The surface of arsenate reductase covered by this nanobody combines a patch of valines and prolines on strands and loops, a helix bearing several glutamates, and an acidic stretch near the N-terminus. The enzyme, our target, comes from Alphaproteobacteria.

Target sequence: MSDADFPVVIYHNPNCGTSRNVLSMVRSVGYEPKVIEYLQAGWSHEQLRELAGEAGLTLSQLMREKGTPAEELGLLRDGVSEDQILDAMVAHPILVNRPLVVTPLGVKLCRPSEIVFELLERKPESFTKEDGEVVHLTAQP

Starting nanobody: QLQLVESGGGLVQAGGSMRLSCAASRNTIGIIMGWHRQAPGKQRELVAKIFAFVTDYADSVKGRFTISRDNTKNTVYLQMNSLKVEDTAVYYCAADDKREGRDYWGQGTQVTVSS

Structure prediction before any mutation:
Amino acid sequence: MSDADFPVVIYHNPNCGTSRNVLSMVRSVGYEPKVIEYLQAGWSHEQLRELAGEAGLTLSQLMREKGTPAEELGLLRDGVSEDQILDAMVAHPILVNRPLVVTPLGVKLCRPSEIVFELLERKPESFTKEDGEVVHLTAQP
Amino acid sequence: QLQLVESGGGLVQAGGSMRLSCAASRNTIGIIMGWHRQAPGKQRELVAKIFAFVTDYADSVKGRFTISRDNTKNTVYLQMNSLKVEDTAVYYCAADDKREGRDYWGQGTQVTVSS
Repeated sequence: MSDADFPVVIYHNPNCGTSRNVLSMVRSVGYEPKVIEYLQAGWSHEQLRELAGEAGLTLSQLMREKGTPAEELGLLRDGVSEDQILDAMVAHPILVNRPLVVTPLGVKLCRPSEIVFELLERKPESFTKEDGEVVHLTAQP
Repeated sequence: QLQLVESGGGLVQAGGSMRLSCAASRNTIGIIMGWHRQAPGKQRELVAKIFAFVTDYADSVKGRFTISRDNTKNTVYLQMNSLKVEDTAVYYCAADDKREGRDYWGQGTQVTVSS
């Protein structure tokens, strides 16, 4: 009944439409998430290892390429190690793709945004995104 | 399954400090970890909880107790400062795994605060 015992944590970028849609989706079903603006808060090595591992992603898979210094930092080349990517993500928080969401049901990179409903105990029949796209979340006759 | 092993309890003077440890058998980042305590003649009560990197505390311990994690050791800590006689209790580490629908509990560790 009470949402106090089901924490939802969103690593959020308010300039990202996907991140905004995830926040709206979570609120639409009655959760008030802990919102962490990771561009300001930053990341630690331990945090990224744990979040990526629990999400089932390598750091390469978690990396944001477009709109970041990933290419100029040499992070897209063959042979770049996970530790090199990790160090870069800590130095340049924008390199981490978004939004990451953590709940008692797991950790996921919610791209597309509706993946977030896999992490919640409630979902709507449908949700209308900021751009007008309608996502259907229950089977329709 | 999840195994929890507490350590670090004992006798301490009022005003002193003590750190409890809870070693988990696997990573707990997606699990709500907490410390509970039970004083003689009282019901067990939540003291502190941690989920991922977010913490919460009972009002009676705010500002004195700190819950934290060391994910490299799968260990959750309770740092207890400015201890009072009324903090005397058996302290239990607990895990609430919503995926499994299960609670896990350690055996408990005695903390005794002498005046």

All structures and mutation effects here are computed predictions, not measurements. Residues are numbered sequentially along each chain, not by an antibody scheme. Each mutant is built from and compared with the parent sequence, meaning the best design so far.

## Mutant 1: K98V

K98V has a predicted consequence for complex formation: a loss. In the binder's CDR3, K98 hydrogen-bonds to the backbone of target D5 and rests against target P104. The mutant cannot be placed reliably on the target, perhaps because valine's short side chain cannot form that bond.

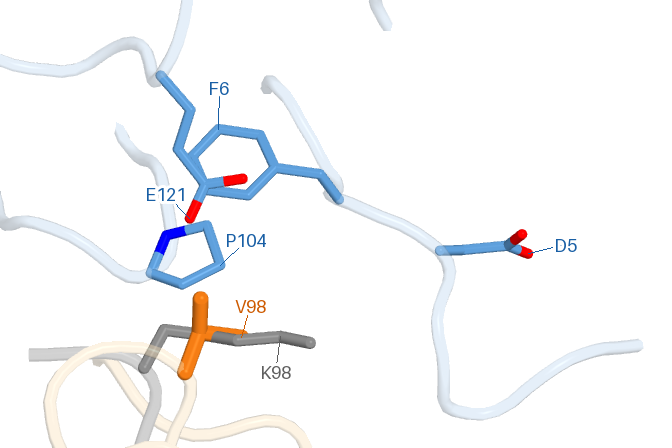
K98V beside target D5, F6 and P104, with the old side chain gray, the new one orange and target residues blue. Dashes in these pictures mark polar contacts in a single prediction; a bond that most other predictions lack is treated as absent in the text.

## Mutant 2: R99I

The complex bearing R99I is predicted to be looser than with the parent sequence. R99, also in CDR3, lies against target L105 and hydrogen-bonds to its backbone. No dependable arrangement emerges with isoleucine, which suggests that nonpolar bulk cannot replace arginine's reach and hydrogen bonding.

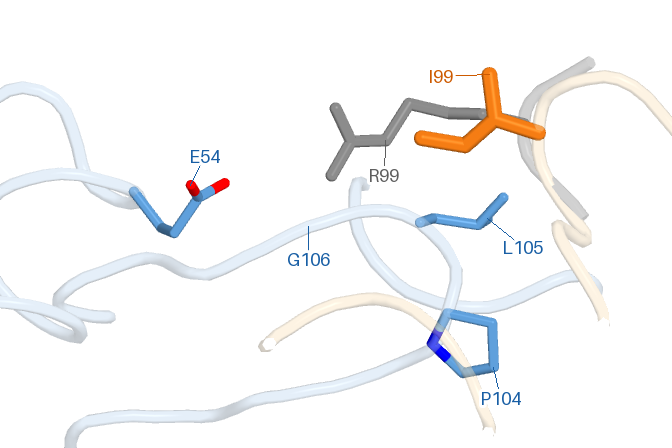
R99I near target P104, L105 and G106.

## Mutant 3: K98P

Given K98P, the mutant is expected to fall short of the parent sequence in binding. Its placement is uncertain. Proline cannot donate lysine's hydrogen bond to target D5, and its ring may also distort CDR3.

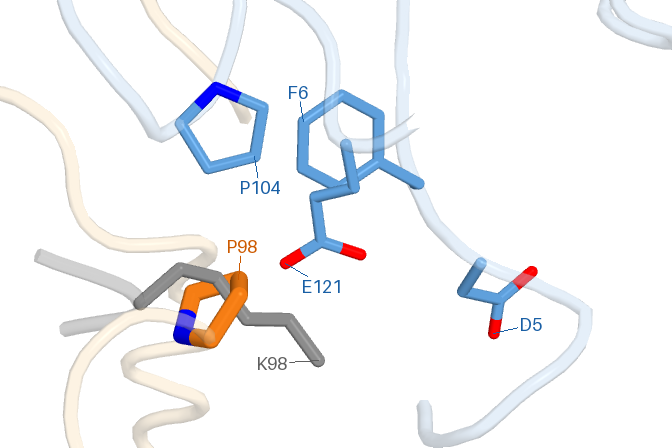
K98P with target D5, F6 and P104.

## Mutant 4: N27P

For N27P, the computed effect on complex formation is a large gain. Neither residue at this CDR1 position touches the target consistently, so contacts do not explain it. Proline restricts the backbone and may hold the loop in a shape suited to binding. N27P is carried forward.

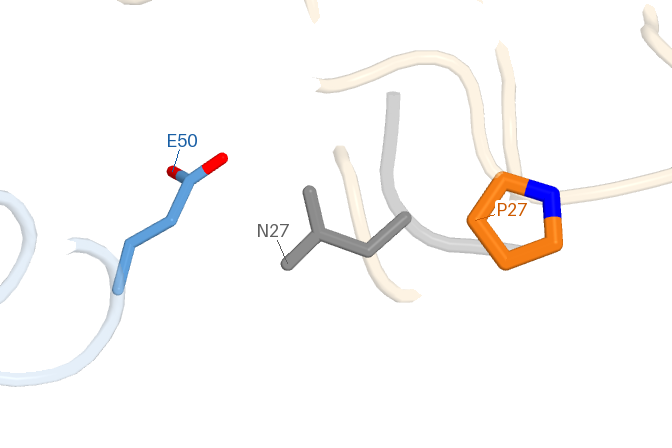
N27P shown with target E50.

## Mutant 5: D56Q

With D56Q, the modelled complex is far looser than with the parent sequence. D56 in CDR2 has no lasting target contact, yet the mutant lacks a convincing position on the target. The cause is unclear, though aspartate may support the binder's own loop structure.

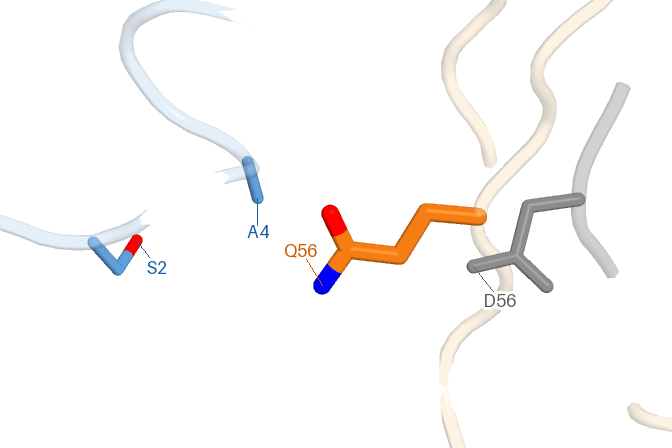
D56Q shown with target S2 and A4.

## Mutant 6: F51L

The F51L mutant is expected to bind far more weakly than the parent sequence. F51 in CDR2 nestles among target P7, V9, V102, T103 and P104. Leucine yields no trustworthy complex. Although also hydrophobic, it probably cannot cover this largely nonpolar patch as the broad ring does.

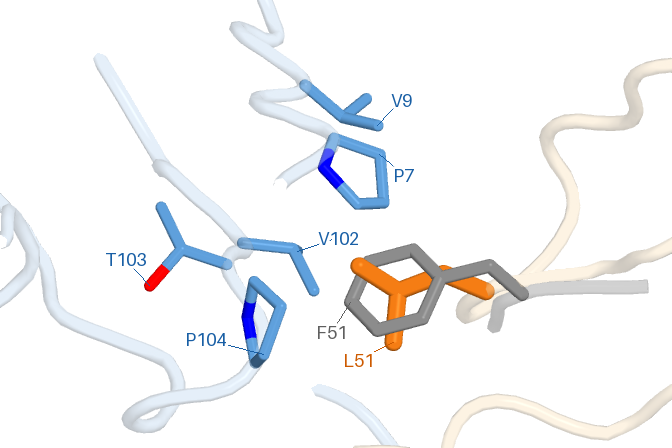
F51L among target P7, V9, V102, T103 and P104.

## Mutant 7: I29F

I29F brings a large predicted gain in complex formation. In CDR1, isoleucine leans on E50 and E54 of the target helix. Phenylalanine keeps only the E54 contact, while binder F53 gains one with target E46. The larger side chain may seat the binder better along the helix. I29F joins the parent sequence.

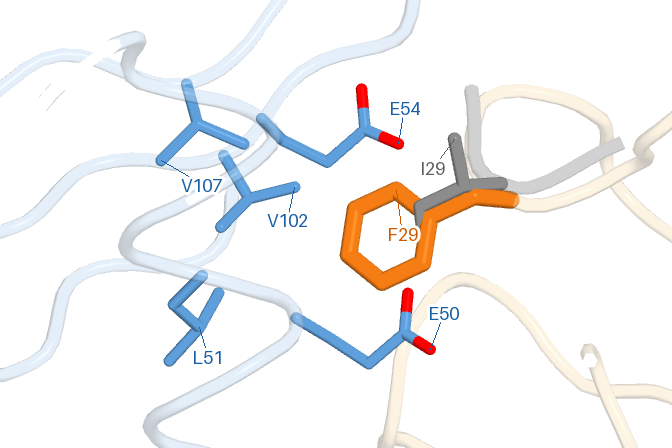
I29F beside target E50, L51 and E54.

## Mutant 8: G30L

The complex bearing G30L is predicted to be tighter than with the parent sequence. Glycine in CDR1 only grazes target P104, whereas leucine settles against target P104 and G106, plausibly filling empty space. Binder F29 also now reaches target E50. G30L is kept.

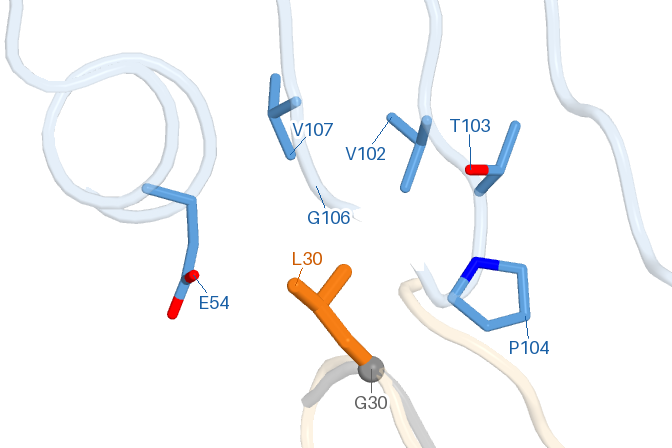
G30L near target V102, P104 and G106.

## Mutant 9: K98Y

Given K98Y, the mutant is expected to bind about as well as the parent sequence. Tyrosine preserves lysine's contacts with target D5, F6 and P104, including the D5 backbone hydrogen bond, and adds a bond to the F6 backbone. Set beside valine and proline, this suggests that reach and hydrogen bonding matter more than charge. The binder keeps K98.

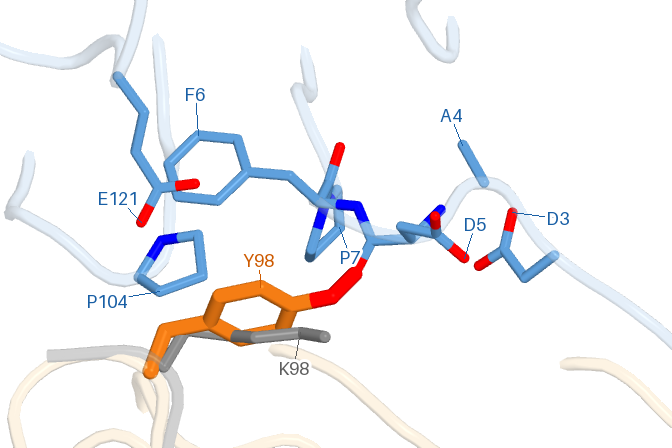
K98Y alongside target D5, F6 and P104.

## Mutant 10: D103T

D103T makes essentially no predicted difference to complex formation. Neither aspartate nor threonine at this CDR3 position engages the target steadily, so there seems little to lose by removing the charge. The mutation is not adopted.

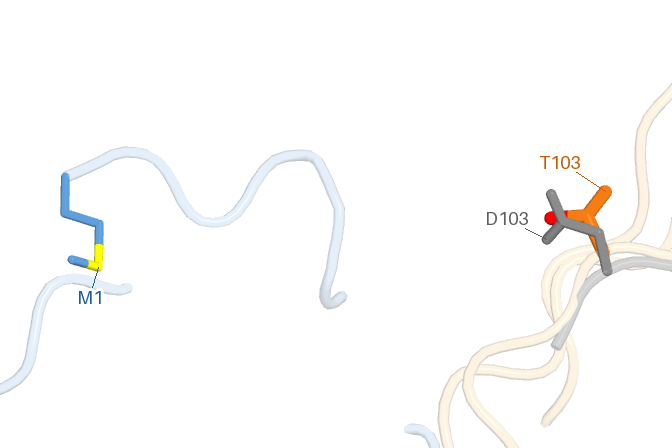
D103T shown with target M1.

## Mutant 11: F53G

With F53G, the computed complex is looser than with the parent sequence. F53 in CDR2 spreads across target E46, Q47, E50 and L51, and glycine gives up all of this. Binder L30 picks up target E54, apparently too little to replace a ring covering the helix.

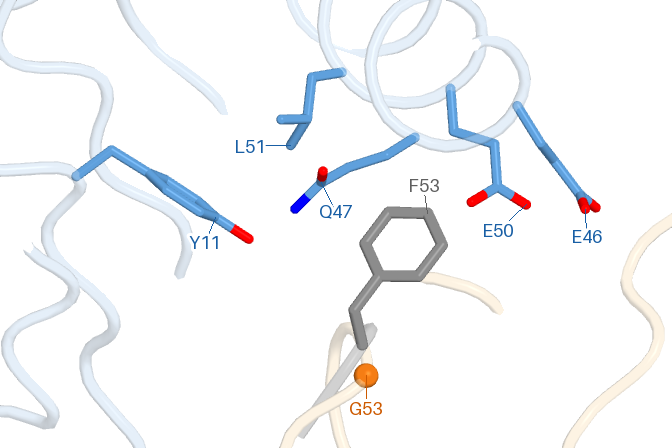
F53G beside target E46, Q47, E50 and L51.

## Mutant 12: K49G

The K49G mutant is expected to roughly equal the parent sequence in binding. K49 in CDR2 forms a salt bridge with target D5 in the starting design, but has no steady partner in the current parent sequence. Glycine has none either, which may explain the tolerance. K49 stays.

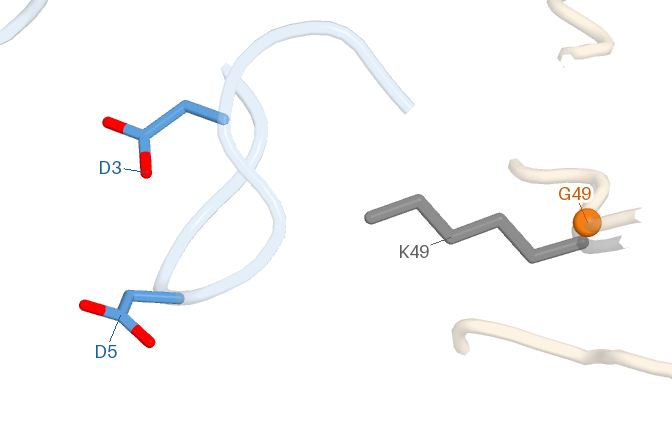
K49G shown with target D3 and D5.

## Mutant 13: F29M

For F29M, the modelled effect on complex formation is negligible. Binder F29 by now touches target E50, L51 and E54, and methionine retains the glutamate contacts, while binder I32 gains target M1. A long, flexible hydrophobic chain can apparently stand in for the ring, but F29 is retained.

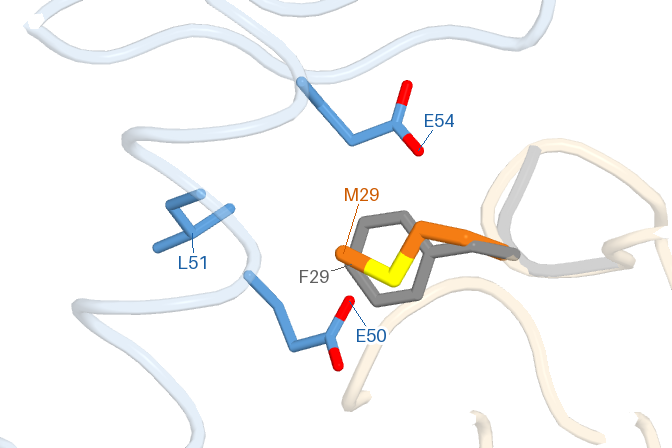
F29M next to target E50, L51 and E54.

## Mutant 14: L30F

The complex bearing L30F is predicted to be far looser than with the parent sequence. Phenylalanine trades leucine's contacts with target P104 and G106 for target E50, E54, V102 and V107. Binder F29 loses target E54, and binder F51 loses target V9. New contacts appear, including a salt bridge from binder R99 to target E54, but the bulky ring seems to displace more valuable packing.

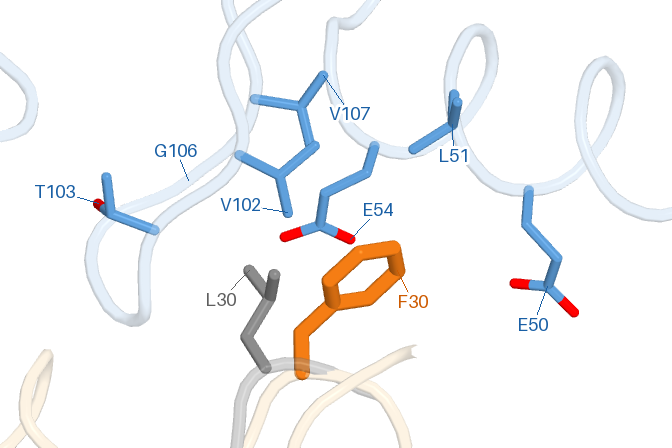
L30F among target E50, E54, V102 and V107.

## Mutant 15: F29H

Given F29H, the mutant is expected to bind less well than the parent sequence. Histidine touches and hydrogen-bonds to target E54 but leaves target E50 and L51, and binder F53 also loses L51. Although binder R69 gains a salt bridge with target E50, these polar interactions appear not to repay the lost nonpolar contact.

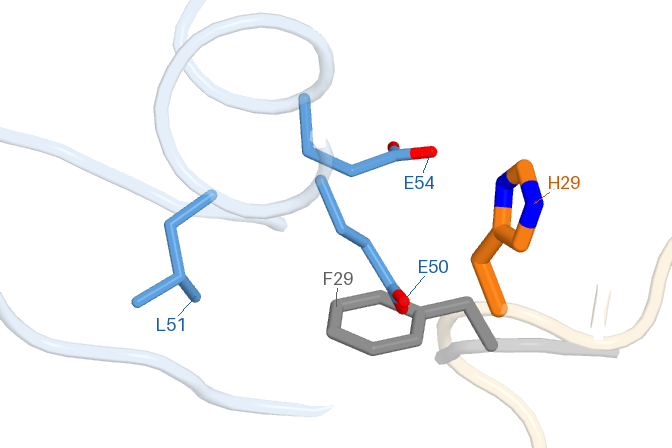
F29H with target E50, L51 and E54.

## Mutant 16: D103L

D103L leaves predicted complex formation about unchanged. Like the aspartate it replaces, leucine finds no stable target contact, so its hydrophobic surface presumably goes unused. The parent sequence stands.

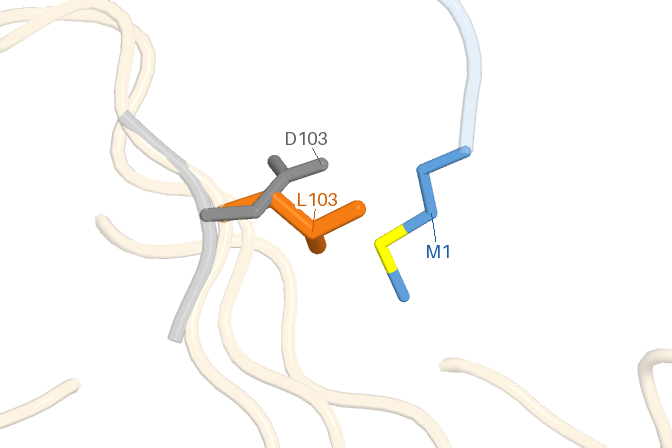
D103L shown with target M1.

## Mutant 17: D103R

With D103R, the modelled complex is about as tight as with the parent sequence. Unlike aspartate, arginine reaches target D3 and forms a salt bridge. Binder L46 and K49 also meet target M1, and K49 hydrogen-bonds to the backbone of target S2. Chain ends are often mobile and exposed, which may be why these contacts add little. D103R is not kept.

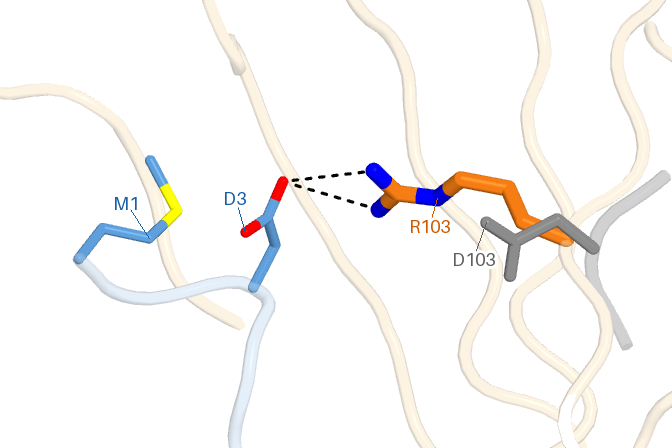
D103R near target M1 and D3.

## Mutant 18: F29G

The F29G mutant is expected to trail the parent sequence in binding. Where the ring covers target E50, L51 and E54, glycine merely brushes E54. Binder L30 gains contact with that glutamate, but apparently cannot make up for the missing side chain.

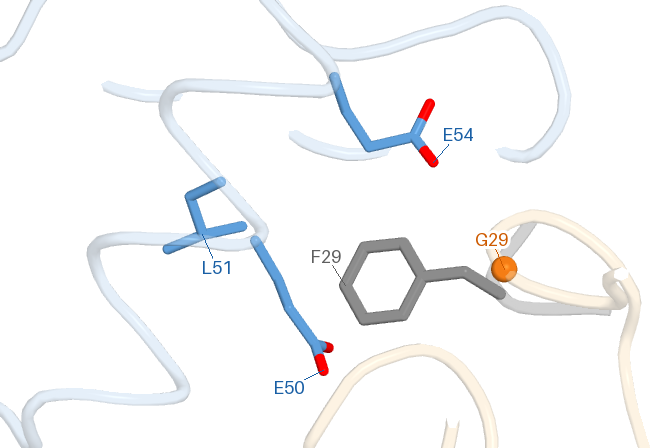
F29G beside target E50, L51 and E54.

## What this target wants

The best design overall carries N27P + I29F + G30L. It is confidently modelled on the target and predicted to bind far better than the start.

Final nanobody: QLQLVESGGGLVQAGGSMRLSCAASRPTFLIIMGWHRQAPGKQRELVAKIFAFVTDYADSVKGRFTISRDNTKNTVYLQMNSLKVEDTAVYYCAADDKREGRDYWGQGTQVTVSS

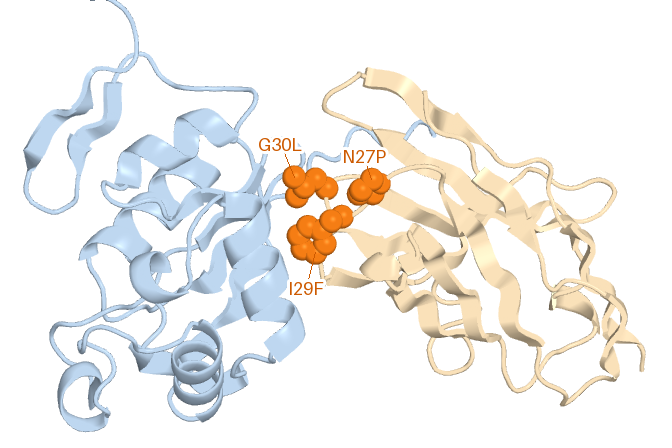
The whole final complex, with the target pale blue, the binder pale orange and the side chains from N27P + I29F + G30L as orange spheres.

The predictions favor a well-fitted hydrophobic interface. Binder F51 covers the target's valine and proline patch, flanked by binder I32 and V54. The target helix, despite its glutamates, prefers large nonpolar partners: phenylalanine at binder position 53, and phenylalanine or methionine at 29. Binder position 30 does best with leucine, between glycine and phenylalanine in size. In CDR3, long hydrogen-bond donors suit the target's loop backbone: lysine or tyrosine at 98, and arginine at 99. Binder P27 and D56 are favored even without steady target contact.

The predictions argue against shrinking binder F51 or F53, putting glycine or histidine at 29, overfilling 30, or removing the donors at 98 and 99. The changes tried at binder positions 49 and 103 offer no clear predicted benefit, even when they add a salt bridge.